The target was a bacterial DUF507 family protein, or possibly one domain of it: MSTKTKVVETILNRFVEQGLFDSPESALRELAQDYIVKQINRYQKIISDLERKYGLSYDQFTQYLAKRAASLQDPDLPPERLRILGQEVMREEEDALEWKIARDMLANWLGMKAEAEK

The starting binder was this nanobody: QVQLQESGGGLVQAGGSLRLSCAASGRTSSINVMGWFRQAPGKEREFVAAVFLFDGSTYNADSVKGRFTISRDNAKNTVSLQMNSLKPEDTAVYYCAASSSDTIARDLFDYWGQGTQVTVSS

Modelled complex:
């Protein structure tokens, strides 16, 4: 038995001794489920904050951003407008990446939750 | 400073139309985006529509797409919101808003009007 496994068993056994869980196995299951729910909530919050920030769905936001990013190639764009537009597009692209990652992570954790409930 | 004044709110039957207007005054040369937000009782203020003043491009929230049209009056620093096919769920205080940033991100709207009530009865 590895040192890491012994430490985990010791901690779970202390939880059972304190009356927090019925057994080490139920403690592990319940703690894993709690962690899954915590991750779902984390990524749902990221997504909802971005939806509130832009007032758009993810699909609308990607279309909005694509149009704006393409405008940076307009040769008639005045230099002051290019600077301002470029700054905002860079920030929006950072948000788009965070949004995509959060959507992907949420889908993964929701799948994991569904498997655990079978 | 920029001051925004809304007008055109009121009571209308479901299926009807209203046109809101917002006049901007003061140091308006720094304004890049103008738009409309709304707040229903017990809800957070939400984006409705915006127009980018440099190129005239417009963006609408999904909930009003195809029914509401934002437009800019070329002669003045005025934007309008044409609201058609109104539903009871469109009932809210409508706020004109303006930003010196070139984005529709909510937290970058620096200037807000007093709001105008729109009530849609069934």
């Amino acid at each position: 038995m590895s040192t890491k496994t012994k430490v985990v068993e010791t901690i779970l056994n202390r939880f059972v001794e304190q009356g927090l869980f019925d057994s080490p196995e139920s403690a592990l299951r319940e703690l894993a489920q709690d962690y899954i729910v915590k991750q779902i909530n984390r990524y749902q919050k990221i997504i909802s904050d971005l939806e509130r920030k832009y007032g758009l769905s993810y699909d609308q936001f990607t279309q909005y951003l694509a149009k704006r990013a393409a405008s940076l190639q307009d040769p008639d764009l005045p230099p002051e407008r290019l600077r301002i537009l470029g700054q905002e597009v860079m920030r929006e692209e950072e948000d788009a990446l965070e949004w995509k990652i959060a959507r992907d992570m949420l889908a993964n954790w929701l799948g994991m939750k569904a498997e655990a409930e079978k | 400073q920029v001051q925004l004044q809304e007008s055109g709110g009121g009571l209308v039957q479901a299926g009807g139309s209203l046109r809101l207007s917002c006049a901007a005054s003061g140091r308006t040369s720094s304004i890049n985006v103008m738009g409309w937000f709304r707040q229903a009782p017990g809800k957070e203020r939400e984006f409705v529509a915006a127009v980018f003043l440099f190129d005239g491009s417009t963006y609408n929230a999904d909930s009003v797409k195809g029914r509401f049209t934002i437009s800019r009056d070329n002669a003045k620093n005025t934007v309008s919101l044409q609201m058609n096919s109104l539903k009871p769920e469109d009932t809210a205080v409508y706020y004109c808003a303006a930003s010196s940033s070139d984005t529709i991100a909510r937290d970058l709207f620096d200037y807000w009007g007093q709001g105008t009530q729109v009530t849609v009865s069934s």

The site was largely helical, with the target's Y54, L56 and Y64 among many charged residues: R52, K53, K67, R68, R81, E88, R91 and E92. The nanobody met it with CDR2, CDR3 and a little framework. Numbering here runs sequentially along each chain, without an antibody scheme. All structures and binding effects were computed, and none was measured. Each candidate was made from, and compared with, the best design so far, which I'll call the parent sequence.

Introduced into CDR2 of the binder, F54→L and Y59→F compromised the predicted affinity. F54 had rested against the target's L77, P78 and R81, whereas the smaller leucine reached only R81. F59 kept the target's Y64 and added L56 and Q60, while the binder's R106 stopped packing against target K53. The lost packing may have outweighed the gains.

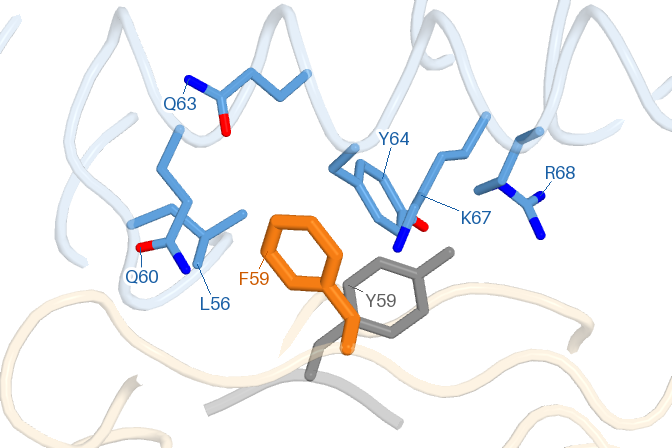
Y59→F is shown near target L56, Q60 and Y64, with the old side chain gray, the new one orange and target residues blue. The close-ups each come from a single predicted structure, whose polar contacts are dashed; a bond that most other predictions lack is treated as absent in the text.

In the variant with Y59→M and R106→P, the binder's modelled hold on the target was weaker. In CDR3, R106 had made a backbone-to-backbone hydrogen bond with target K53. Proline, which has no amide hydrogen and restricts the backbone, lost that bond and only grazed K53 and R91. Methionine lay against target Q60, Q63 and Y64, and the binder's whole pose changed.

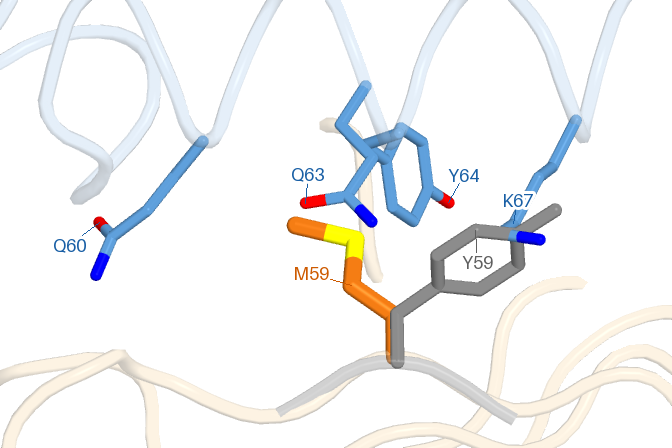
Y59→M is shown near target Q60, Q63 and Y64, with the old binder laid onto the new pose.

For this binder, N32→Y with I104→V was predicted to hinder binding severely. The candidate could not be placed reliably on the target. N32, in CDR1, had merely brushed target R81 and I84, but I104, in CDR3, had nestled against L56 and Y64. Shortening it may have loosened that hydrophobic contact, though the tyrosine could also have contributed.

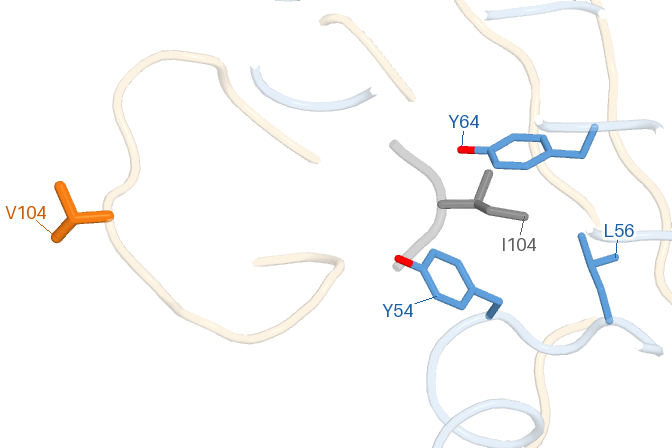
I104→V is overlaid on the earlier pose beside target Y54, L56 and Y64.

Introduced together, S57→D and S101→R improved the computed affinity. Both serines had scarcely reached the target. Now D57 in CDR2 formed a salt bridge with target K67, and R101 in CDR3 packed against and paired with target E88. The complementary charges apparently outweighed having the target's R91 close to the new arginine. This candidate became the parent sequence.

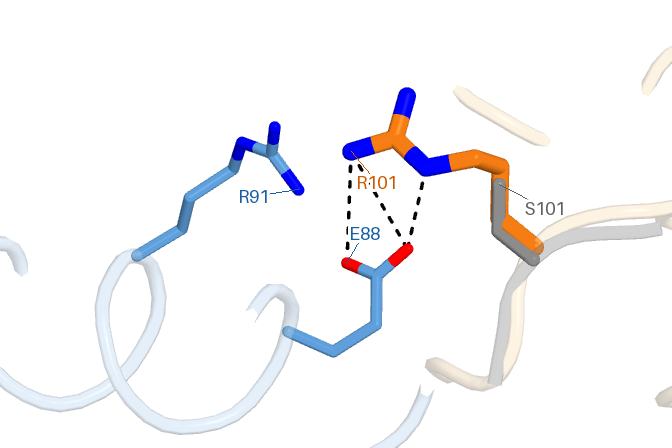
S101→R is shown with target E88 and R91.

With F54→D and I104→Q, the binder's predicted hold was far weaker. No dependable bound arrangement emerged. Both replacements put polar groups where hydrophobic side chains had packed, around target L77 and P78 in one case and L56 and Y64 in the other, probably making those surfaces less favorable to bury.

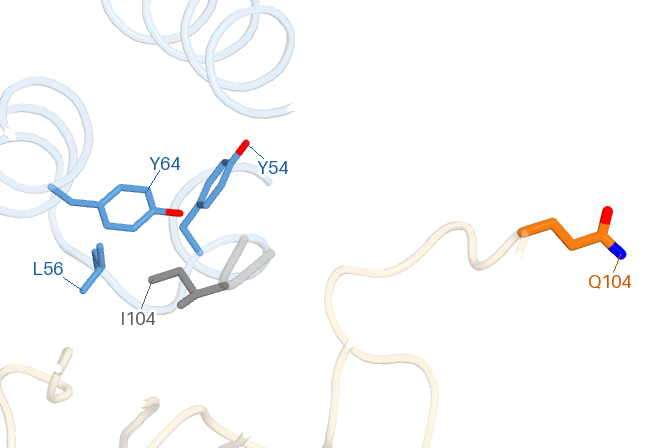
I104→Q is overlaid on the earlier pose beside target Y54, L56 and Y64.

Pairing F54→D with R106→I hindered binding in the model. The aspartate made a salt bridge with target R81 but gave up the ring's packing. Isoleucine preserved the backbone bond and packing with target K53 while removing a positive charge near R52, and the binder's D62 gained a hydrogen bond to target S57. With so much looking favorable, the missing ring seemed the likelier cost.

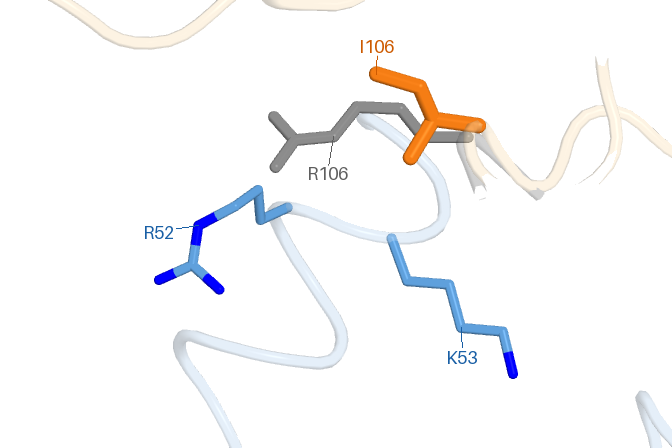
R106→I is shown with target R52 and K53.

The replacements F54→D and D102→K gave a predicted affinity that was badly compromised. The binder found no convincing position. D102, in CDR3, had formed salt bridges with both R68 and R81 of the target, so lysine would have brought a positive charge to two arginines, presumably compounding the loss of F54's packing.

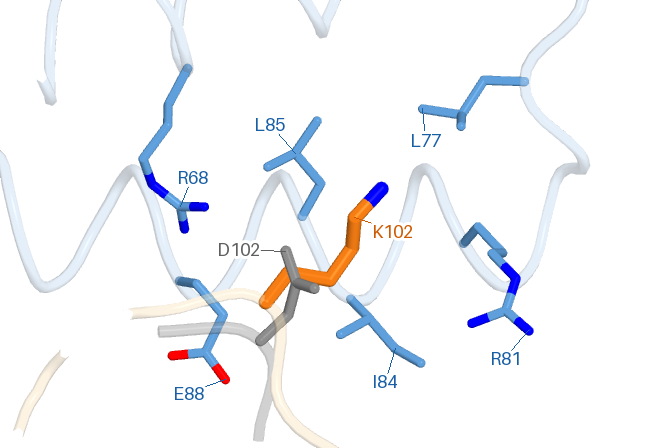
D102→K is shown with target residues including R68, R81 and E88.

In the candidate carrying F52→Y and R106→K, the computed hold was much weaker. Both replacements looked conservative, yet the binding geometry became uncertain. F52, in CDR2, had lain against target Y64 and R68, where an added hydroxyl might not fit. Its effect could not be separated from that of the new lysine, at the position that had held target K53.

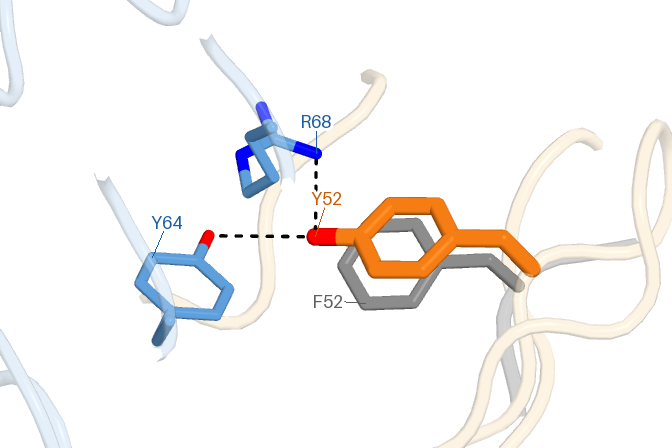
F52→Y is shown with target Y64 and R68.

For this binder, D57→G with R101→A was expected to hinder binding. Glycine made no lasting contact, and alanine only skimmed target E88. The salt bridges to target K67 and E88 were both gone, which supported their joint value without showing which mattered more.

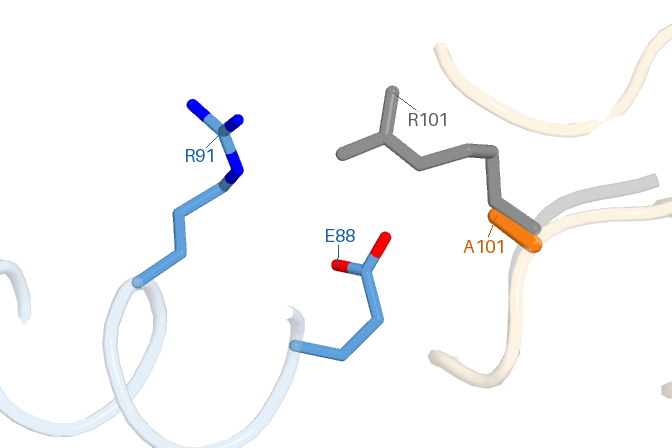
R101→A is shown with target E88 and R91.

Introduced into the parent sequence, N32→W and D57→Q lowered the modelled affinity. Tryptophan packed against target R81 and I84, where the asparagine had no stable contact, but neutral glutamine hardly met target K67. The new packing apparently did not repay the lost salt bridge.

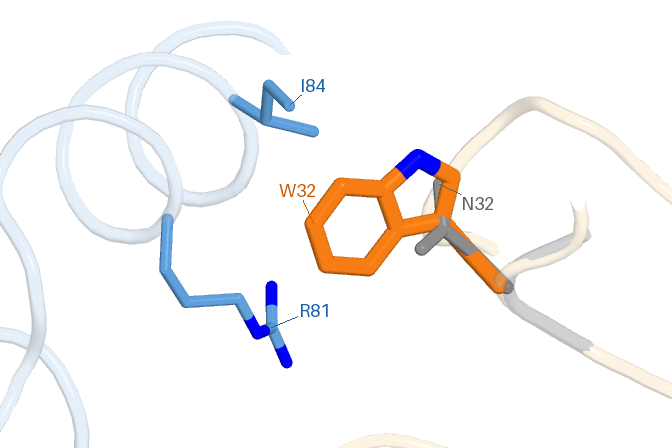
N32→W is shown with target R81 and I84.

In the F52→V and A105→V variant, the predicted grip on the target was far weaker. There was no trustworthy complex to inspect. One valine removed the ring that had met target Y64 and R68, and the other added branching where CDR3's small alanine had fitted against target K53 and Y54. A gap, crowding or both could have been responsible.

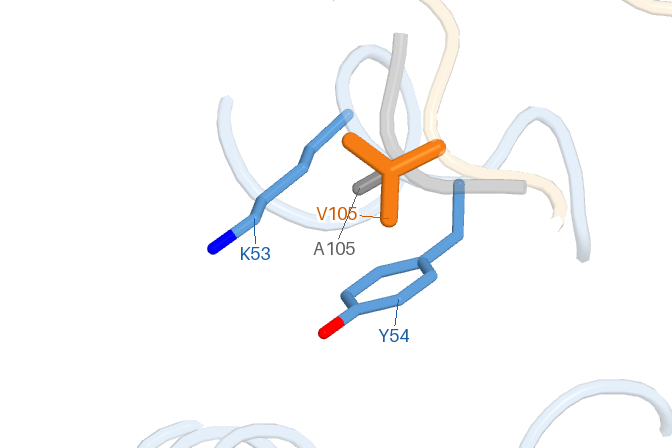
A105→V is shown with target K53 and Y54.

Together, F52→N and R101→M greatly hindered computed binding. Again the binder's placement was unresolved. Asparagine offered little of the ring's surface to target Y64 and R68, and methionine had no charge for target E88, so both loops may have lost support at once.

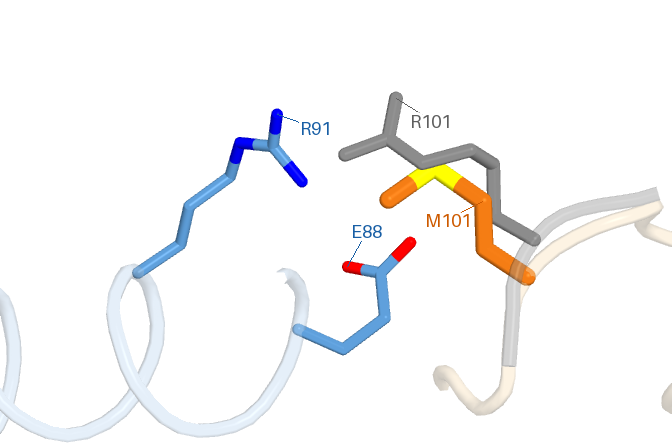
R101→M is overlaid on the earlier pose beside target E88 and R91.

Introducing Y59→M and R101→Q reduced the expected affinity. Glutamine still lay against target E88 but made no salt bridge, suggesting that the charge mattered. Methionine touched target L56, Q60 and Y64, yet the binder's F52 lost target R68 and its D62 lost target Q60 while gaining a hydrogen bond to target S57. That rearrangement could also have been costly.

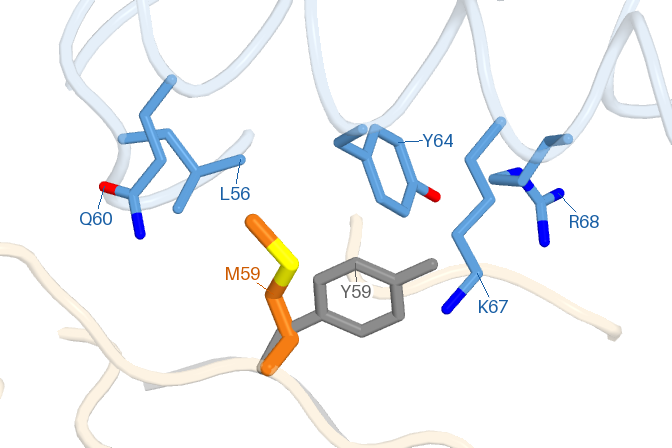
Y59→M is shown with target residues including L56, Q60 and Y64.

With F54→L and D57→Q, the binder's modelled hold was much weaker. Leucine kept target R81 but lost L77 and P78, glutamine gave up the salt bridge to target K67, and the binder's R106 no longer packed against target K53. Each replacement had appeared in a milder setback, so their costs may have accumulated here.

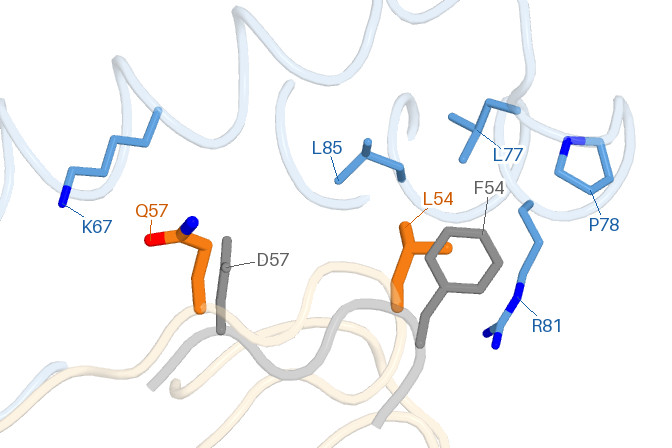
F54→L and D57→Q are shown with target residues including K67, L77, P78 and R81.

For this binder, N32→L with D107→E was predicted to help binding. D107, in CDR3, had made no persistent contact. Glutamate, one methylene longer, reached target K53 and formed a salt bridge, a plausible source of the gain, since leucine only brushed target I84. The binder's D57 also gained packing against target K67, and its D62 a hydrogen bond to target S57. Both replacements entered the parent sequence.

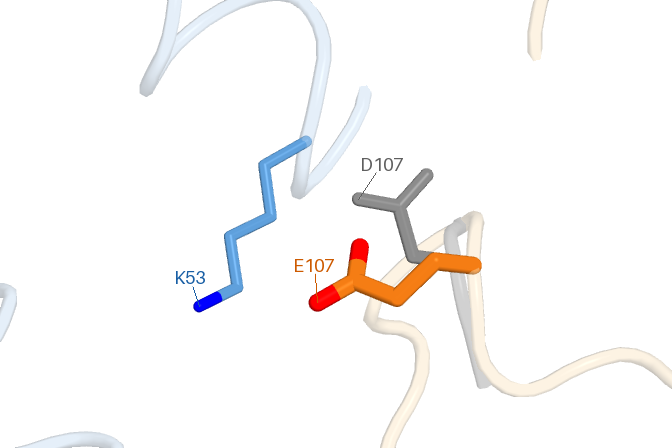
D107→E is shown with target K53.

In the variant with L108→A and D110→S, the computed hold was stronger. Neither CDR3 position had a sustained target contact before or after, and the binder's D62 lost its bond to target S57, so the contacts did not explain the improvement. Both replacements were kept.

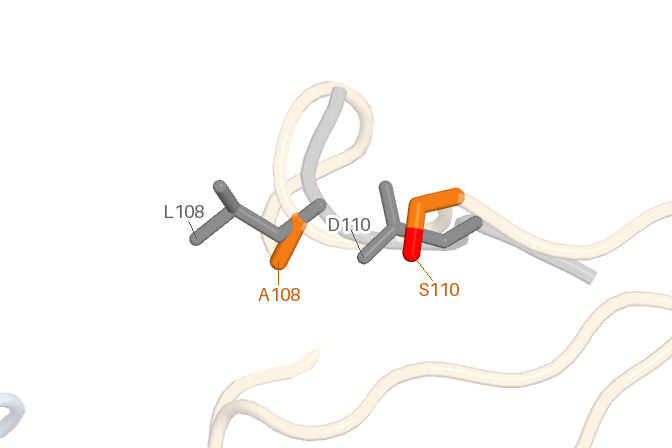
L108→A and D110→S are shown, with no target residue near enough to draw.

That candidate was the best overall, with a confidently modelled interface and far better predicted binding than the start. It carried N32→L, S57→D, S101→R, D107→E, L108→A and D110→S: QVQLQESGGGLVQAGGSLRLSCAASGRTSSILVMGWFRQAPGKEREFVAAVFLFDGDTYNADSVKGRFTISRDNAKNTVSLQMNSLKPEDTAVYYCAASSRDTIAREAFSYWGQGTQVTVSS

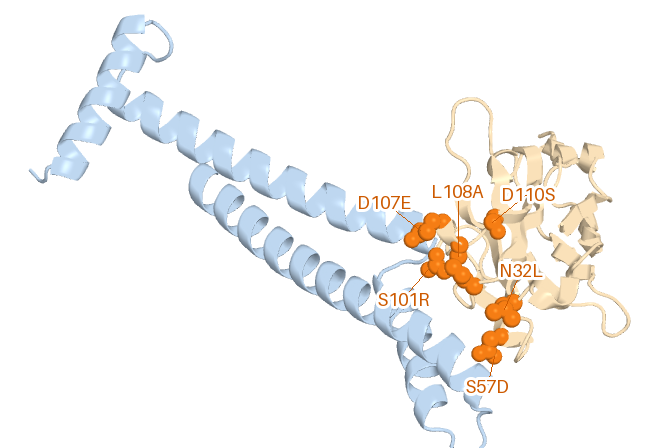
The final complex is shown with the target pale blue, the binder pale orange and the side chains that differ from the start as orange spheres.

So what did this target want from a binder? The predictions favored hydrophobic packing around its Y64, supplied by the binder's F52, Y59 and I104. They also favored an aromatic ring at binder position 54, against target L77 and R81, and keeping the small A105 against target K53 and Y54. Hydrogen bonds accompanied that packing, from the binder's T103 to target Y64 and E92, and between the backbones of binder R106 and target K53.

Around those contacts, the predictions favored opposite charges with enough reach: binder D57 for target K67, D102 for R68 and R81, E107 for K53, and R101 for E88. In the final complex, the framework's E44 also paired with target R52.

Because replacements always came in pairs, each preference remained an inference. With that caution, the predictions argued against smaller or more polar side chains at binder positions 52, 54 and 104, neutral ones at 57 and 101, a positive charge at 102, and proline at 106. Candidates that gained a new contact while giving up F54's ring or an established salt bridge consistently had weaker predicted binding.